Client: The target is ribosome-associated translation inhibitor RaiA.

Target sequence: MNISVKSVHFHADQKLVNYIEKKISRLNRYFDRTNIEAEVHLKLQDNGGRVQDKITEVKLHVPGGWMMDKKTSKTFESAINASVDTLRRQLLRHKEKTNGHGRIIEE

Starting nanobody: EVQLVESGGGLVQPGGSLTLSCAASGFTSSDYEMAWYRQAPGKKRELVAFITILDGSAYMDSVKGRFTISRDNAKNSVYLQMNSLRAEDTAVYYCAASNVRTDDFSWGQGTLVTVSS

The predicted pose of the binder on its target:
């Protein structure tokens, strides 16, 4: 699985990047030896004098297309964990449609 | 109740160094991301650096390589080491704590850093 992590207008250390890569890599177990790619953008929401929220944007390139999730939280850890949970559910729905499509529909 | 008390601000020459400290109370540090924000006169408050519950750190591009965030969980404290200070670093610096489970957020009172000849 190829994972690209980019922080927009800030620098994240390797510990933060490694955490994000580790979480995203868990999604690879839903594909049989497929070369999937993930693009992760880490962003900060500009709220003036308020707390800047942390935004994760995750785009997965999978067989048959792509899917995307965007989460906002006070921490990147919370945002990425929520994104992984959402994408995992989307992948399971996509896999069941593919399996159901490969099964005889008139069961 | 989370309470945050900043200290270490002051007047410093360009190119100088300063260490800010934030003493925290009323929370378990393992549940909180700690951050430093700053606000210059007439500007929006901006994030400077944060340190995660897993000790991952991040920095705004304007301070990368000059500032270092760290924490000491035994002292329930977070620090900002500021080196190679510039006039544009002049601001009130605020410590902040974000609960990673509840999204609760707390500010300190701020400490003034002035970088001037």
């Amino acid at each position: 699985m190829n994972i690209s992590v980019k922080s927009v207008h800030f620098h994240a250390d390797q510990k933060l990047v490694n955490y994000i890569e580790k979480k995203i890599s868990r999604l690879n177990r839903y594909f049989d030896r497929t070369n999937i790619e993930a693009e992760v953008h880490l962003k900060l929401q500009d709220n003036g004098g308020r707390v800047q929220d942390k935004i994760t944007e995750v785009k997965l390139h999978v067989p048959g297309g792509w899917m995307m999730d965007k989460k906002t939280s006070k921490t990147f850890e919370s945002a990425i964990n929520a994104s992984v949970d959402t994408l995992r559910r989307q992948l399971l729905r996509h896999k069941e449609k593919t399996n159901g499509h490969g099964r005889i529909i008139e069961e | 109740e989370v309470q945050l008390v900043e200290s270490g601000g002051g007047l410093v020459q360009p190119g100088g160094s300063l260490t800010l400290s934030c003493a925290a109370s009323g929370f378990t540090s393992s549940d909180y991301e700690m951050a430093w924000y700053r606000q210059a006169p007439g500007k929006k408050r901006e994030l400077v650096a944060f340190i995660t519950i897993l000790d991952g750190s991040a920095y705004m591009d304007s301070v990368k390589g000059r500032f270092t965030i760290s924490r000491d969980n035994a002292k329930n404290s977070v620090y900002l080491q500021m080196n190679s200070l510039r006039a544009e670093d002049t601001a009130v610096y605020y410590c902040a704590a974000s609960n990673v489970r509840t999204d609760d957020f707390s500010w300190g009172q701020g400490t003034l850093v002035t970088v001037s000849s």

Consultant: None of these binders has been made or tested, so every structure and binding effect here is a prediction.

Client: What does F50Y do, in CDR2, numbering sequentially along each chain?

Consultant: It is predicted to diminish binding sharply. The binder's Phe50 rests against the target's Leu16, Lys54 and Phe76, while the tyrosine design has no reliable placement. The added hydroxyl may be hard to bury in these largely nonpolar surroundings. The starting nanobody remains the template, our best design so far.

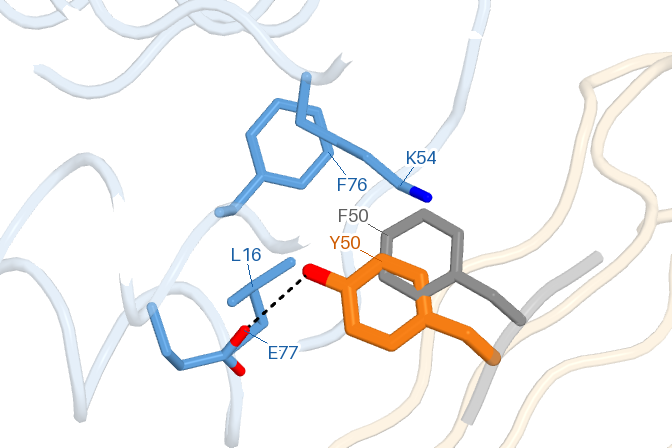
F50Y is shown with the old side chain in gray, the new one in orange, and target residues Leu16, Lys54, Phe76 and Glu77 in blue. Dashes in these pictures mark polar contacts in a single prediction; only those that persist from model to model count as bonds in the text.

Client: And D103W, in CDR3?

Consultant: That design is less likely to bind, by the model. Asp103 lies against the target's Lys74, and with tryptophan the binding geometry becomes uncertain. A small acid plausibly suits a neighboring lysine better than a bulky, neutral ring does. Asp103 stays.

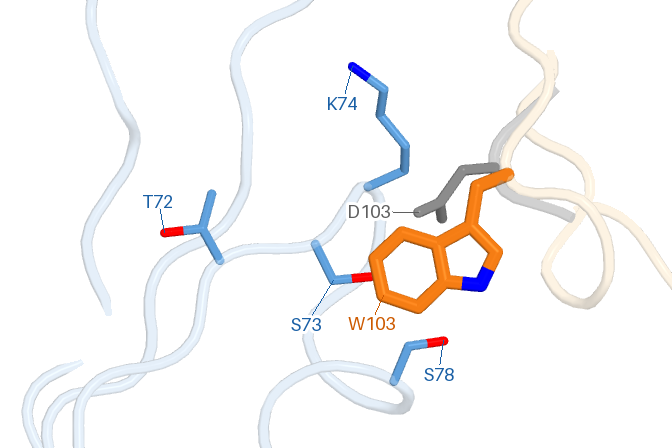
D103W is overlaid on the earlier design's pose, near target residues Thr72, Ser73, Lys74 and Ser78.

Client: How about F105E, in the same loop?

Consultant: This replacement is predicted to boost binding greatly. Phe105 contacts only the target's Val51. Glutamate keeps that contact, reaches the target's Arg50 and forms a salt bridge with its Lys74. Some framework contacts shift, and the binder's Lys44 loses its salt bridge to the target's Asp46, but placing an acid between basic residues seems to outweigh that. This becomes the template.

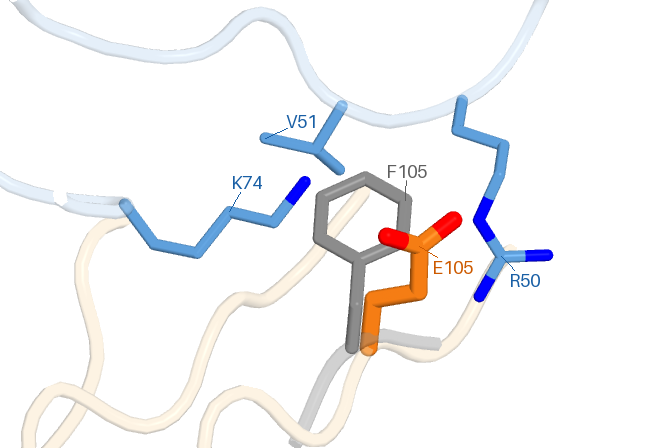
F105E appears with the target's Arg50, Val51 and Lys74.

Client: What happens with A58N+E105S, spanning CDR2 and CDR3?

Consultant: By the model, it is far less likely to bind, so the template stands. Ser105 retains the contact with the target's Val51 but gives up Arg50 and the Lys74 salt bridge. Asn58 trades alanine's contact with the target's Phe10 for one with Ala12 and a hydrogen bond to the Asp13 backbone, while the binder's Ser57 loses hydrogen bonds to that same aspartate. Either replacement, or both, could be responsible.

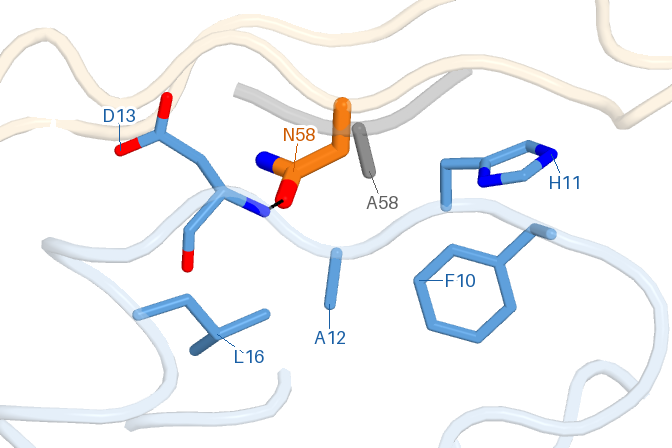
A58N is shown beside target residues Phe10, His11, Ala12, Asp13 and Leu16.

Client: What about D55G, in CDR2?

Consultant: It is predicted to boost binding, and joins the template. Aspartate and glycine both merely graze the target's Asp13 and Lys15, so the contacts don't explain the gain. Glycine might ease the loop's turn or relieve repulsion from Asp13.

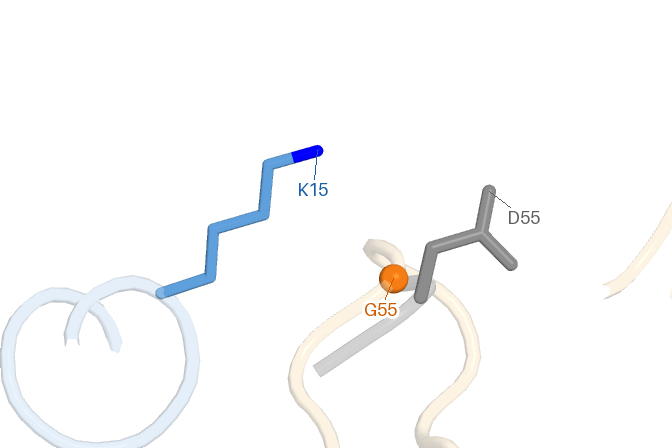
D55G is drawn next to the target's Lys15.

Client: How does A58V+S98G fare, in CDR2 and CDR3?

Consultant: This design is more likely to bind, by the model, and both replacements carry forward. Where Ala58 meets just the target's Phe10, valine also reaches Ala12 and Phe76, apparently filling a hydrophobic patch. Ser98 only skims the target, and glycine makes no lasting contact. Elsewhere, the binder's Leu54 gains contact with the target's Glu77, and the binder's Phe50 loses the target's Leu16. Valine offers the easier explanation, but its effect can't be separated from glycine's.

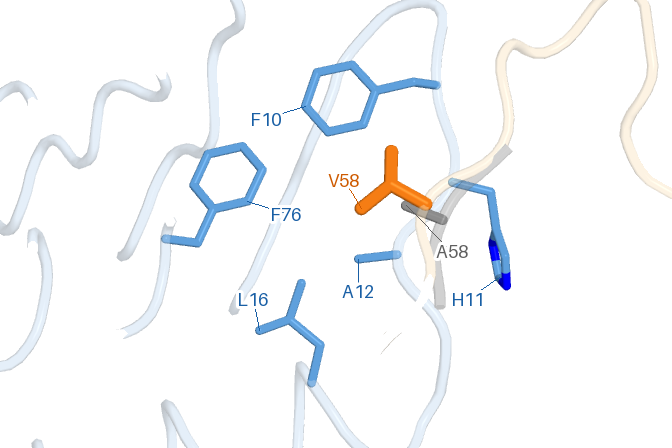
A58V is shown among the target's Phe10, His11, Ala12, Leu16 and Phe76.

Client: And L54R+Y59F, both in CDR2?

Consultant: Together they are predicted to diminish binding severely, and neither is kept. In the template, Leu54 leans on the target's Tyr19 and Glu77, and Tyr59 shares a backbone hydrogen bond with the target's His11. The new design can't be placed with confidence. Phenylalanine could make the same backbone bond, which casts suspicion on putting a charged arginine in leucine's place, but the pair doesn't settle it.

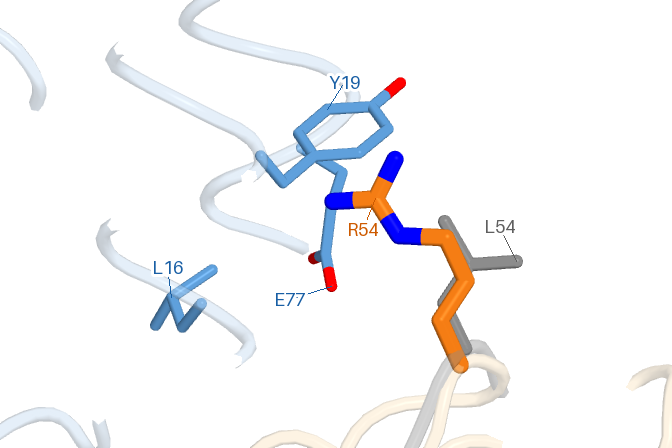
L54R is superimposed on the earlier design's pose, with target residues Leu16, Tyr19 and Glu77.

Client: What does G56N do in that loop?

Consultant: It leaves the nanobody much less likely to bind, by the model. Gly56 lightly brushes the target's Asp13, Lys15 and Leu16, and asparagine yields no dependable complex. Perhaps the loop needs glycine's small size or backbone freedom here. The template is unchanged.

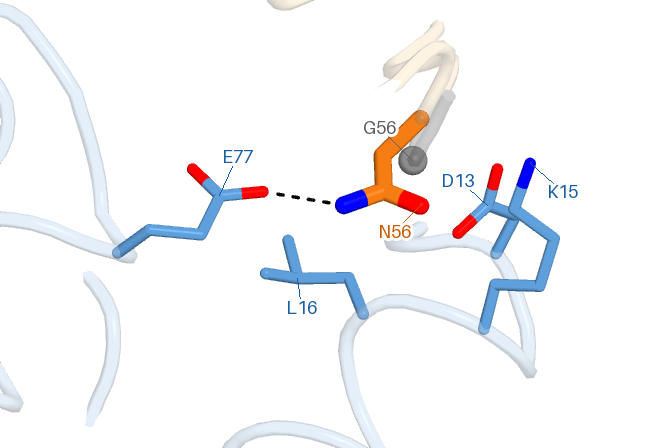
G56N appears near the target's Asp13, Lys15, Leu16 and Glu77.

Client: Back at position 50, what about F50R?

Consultant: Arginine is predicted to diminish binding heavily and is dropped. In the current template, Phe50 nestles against the target's Leu44, Lys54 and Phe76. The new arrangement is unresolved, but a positive charge would probably sit poorly beside a lysine and hydrophobic side chains.

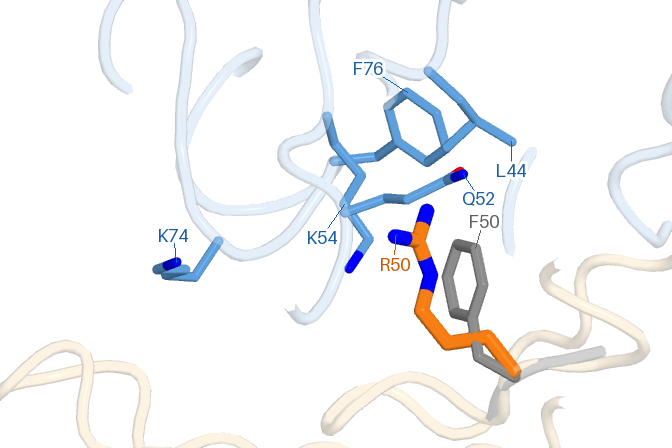
F50R is laid onto the earlier design's pose, among target residues Leu44, Gln52, Lys54, Lys74 and Phe76.

Client: How does D103L compare with the template?

Consultant: By the model it is less likely to bind, so Asp103 remains. The aspartate now sits at the fringe of the target's Arg50 and Lys74, whereas leucine presses against Lys74. As with tryptophan, losing a negative charge near this basic patch may be the cost, and closer contact doesn't appear to repay it.

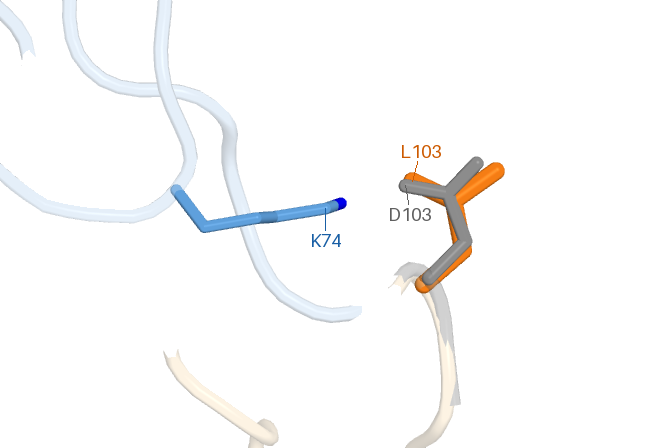
D103L is shown with the target's Lys74.

Client: And T52N, in CDR2?

Consultant: That is predicted to diminish binding by a wide margin. Thr52 both touches the target's Glu77 and hydrogen-bonds to it, while the asparagine design has no trustworthy fit. Asparagine can donate hydrogen bonds too, so threonine's particular shape and reach probably matter. We keep threonine.

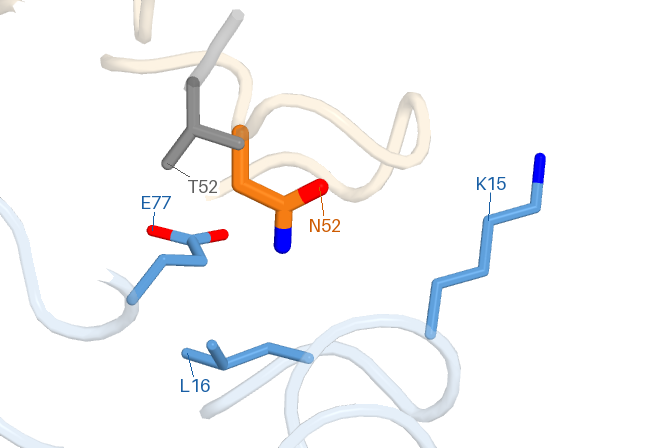
T52N is pictured beside target residues Lys15, Leu16 and Glu77.

Client: What comes of E33R, in CDR1?

Consultant: The design is far less likely to bind, by the model, and is set aside. Glu33 forms a salt bridge with the target's Lys54, though it also lies near the like-charged Glu77 of the target. Arginine's contacts can't be assigned reliably. Reversing the charge presumably turns attraction to Lys54 into repulsion, outweighing any relief near Glu77.

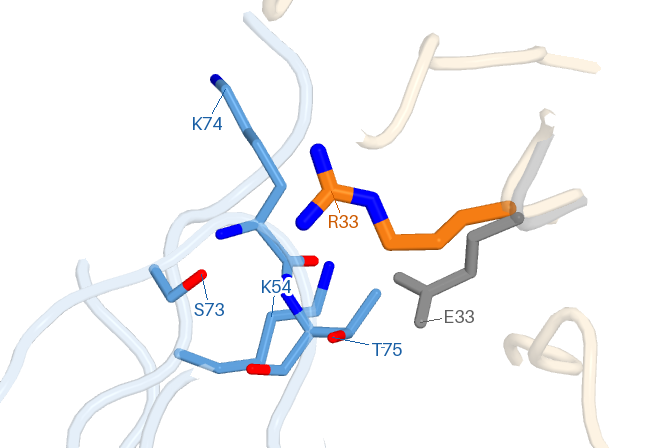
E33R is overlaid on the earlier design's pose, alongside the target's Lys54, Ser73, Lys74 and Thr75.

Client: What about G56Q, in CDR2?

Consultant: Glutamine is predicted to diminish binding steeply. Glycine's faint contacts with the target's Asp13, Lys15 and Leu16 give way to an uncertain complex. The longer amide fares like asparagine, suggesting little tolerance for a side chain here, and Gly56 is retained.

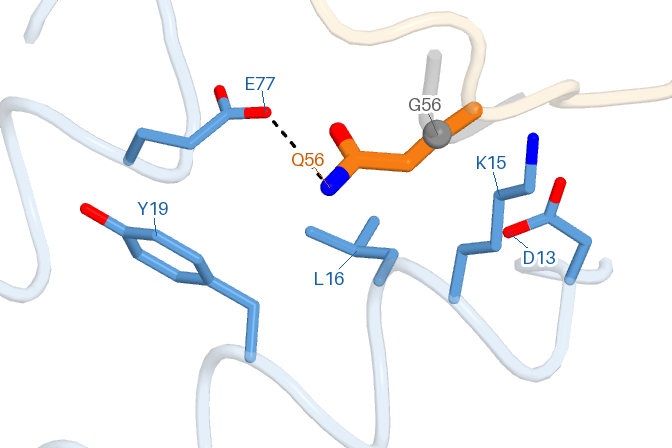
G56Q is drawn with target residues Asp13, Lys15, Leu16, Tyr19 and Glu77.

Client: And F50L?

Consultant: It makes the design much less likely to bind, by the model. Leucine loses phenylalanine's contacts with the target's Leu44 and Phe76 and scarcely reaches its Lys54. Taken with tyrosine and arginine, this suggests the site needs a side chain that is large, flat and nonpolar all at once. Phe50 stays.

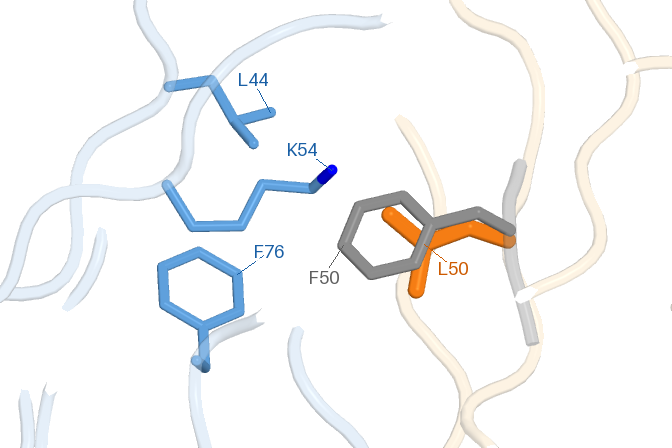
F50L is shown with the target's Leu44, Lys54 and Phe76.

Client: How does Y59W do, in CDR2?

Consultant: Tryptophan is predicted to boost binding, giving a new template. It preserves tyrosine's backbone hydrogen bond with the target's His11 and adds packing along His11, Ala12 and Asp13. The binder's Leu54 loses touch with the target's Glu77, but the broader ring's extra coverage seems to more than compensate.

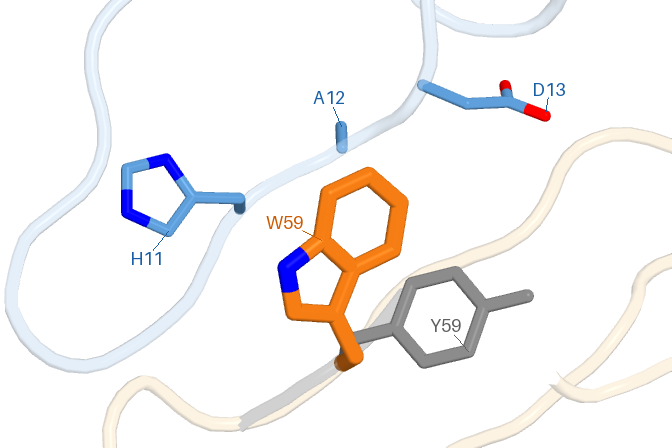
Y59W appears beside target residues His11, Ala12 and Asp13.

Client: What is the effect of G56I?

Consultant: It is predicted to diminish binding greatly and isn't adopted. Isoleucine settles against the target's Lys15 and Leu16, which glycine hardly reaches. However, the binder's Ser57 loses hydrogen bonds to the target's Asp13, and the binder's Val58 loses the target's Phe76. A side chain at 56 may displace the adjoining residues, which would fit both amide results too.

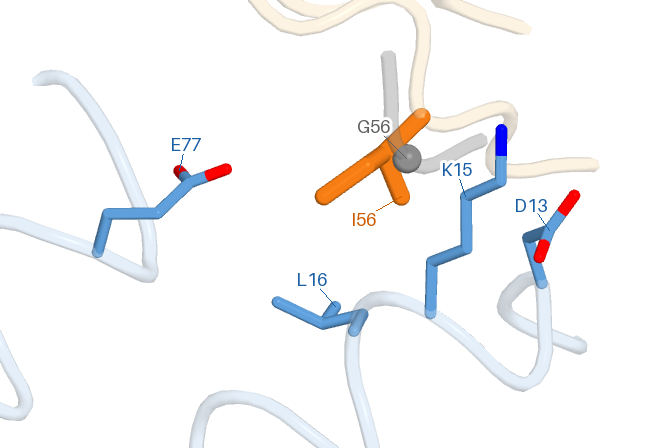
G56I is pictured with the target's Asp13, Lys15, Leu16 and Glu77.

Client: And E33H, in CDR1?

Consultant: By the model, that design is far less likely to bind, so the template holds. Histidine forfeits the salt bridge to the target's Lys54 and only skirts that residue, Val51, Lys74 and Thr75. The binder's Ile53 and Leu54 gain backbone hydrogen bonds to the target's Glu77, while its Lys44 and Ser57 each lose a polar contact. As with arginine, the missing negative charge is the likely cause.

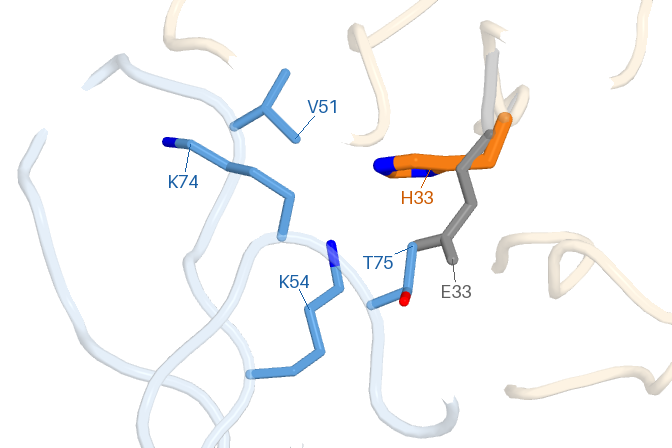
E33H is shown near target residues Val51, Lys54, Lys74 and Thr75.

Client: Which design is best overall?

Consultant: The one carrying D55G+A58V+Y59W+S98G+F105E. By the model, it is far more likely to bind than the starting nanobody, and its interface is predicted with confidence.

Its sequence: EVQLVESGGGLVQPGGSLTLSCAASGFTSSDYEMAWYRQAPGKKRELVAFITILGGSVWMDSVKGRFTISRDNAKNSVYLQMNSLRAEDTAVYYCAAGNVRTDDESWGQGTLVTVSS

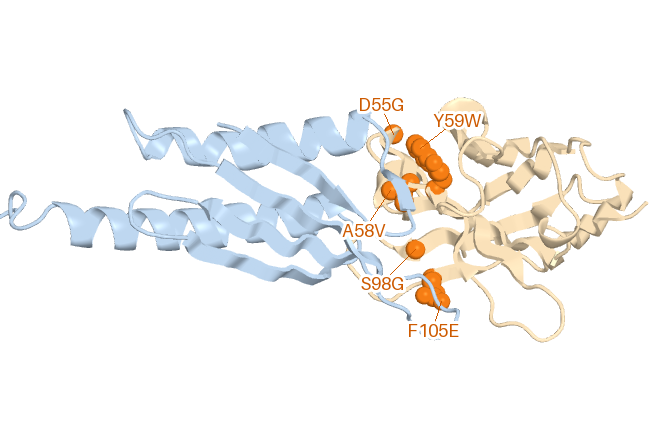
The whole final complex shows the target in pale blue and the binder in pale orange, with side chains that differ from the start as orange spheres.

Client: So what does RaiA want from a binder?

Consultant: The predictions favor a closely fitted hydrophobic center in CDR2. That means phenylalanine at 50 against the target's Leu44, Lys54 and Phe76, and tryptophan at 59 along its His11 to Asp13. Valine at 58, facing the target's Phe10, Ala12 and Phe76, and leucine at 54, on its Tyr19, also look suitable, though neither position is varied alone. Hydrogen bonds frame this center, from the binder's Thr52 to the target's Glu77, and from the binder's backbone at 57, 59 and 61 to the target's Asp13, His11 and His9.

They also favor acids facing the target's basic residues: in the final design, the binder's Glu33 pairs with Lys54, Asp103 with Lys74, and Glu105 with Arg50. They argue against removing those charges, putting a smaller or more polar residue at 50, or exchanging Thr52 for asparagine. Glycine is preferred over aspartate at 55, and over every alternative seen at 56, even one that makes more contact of its own.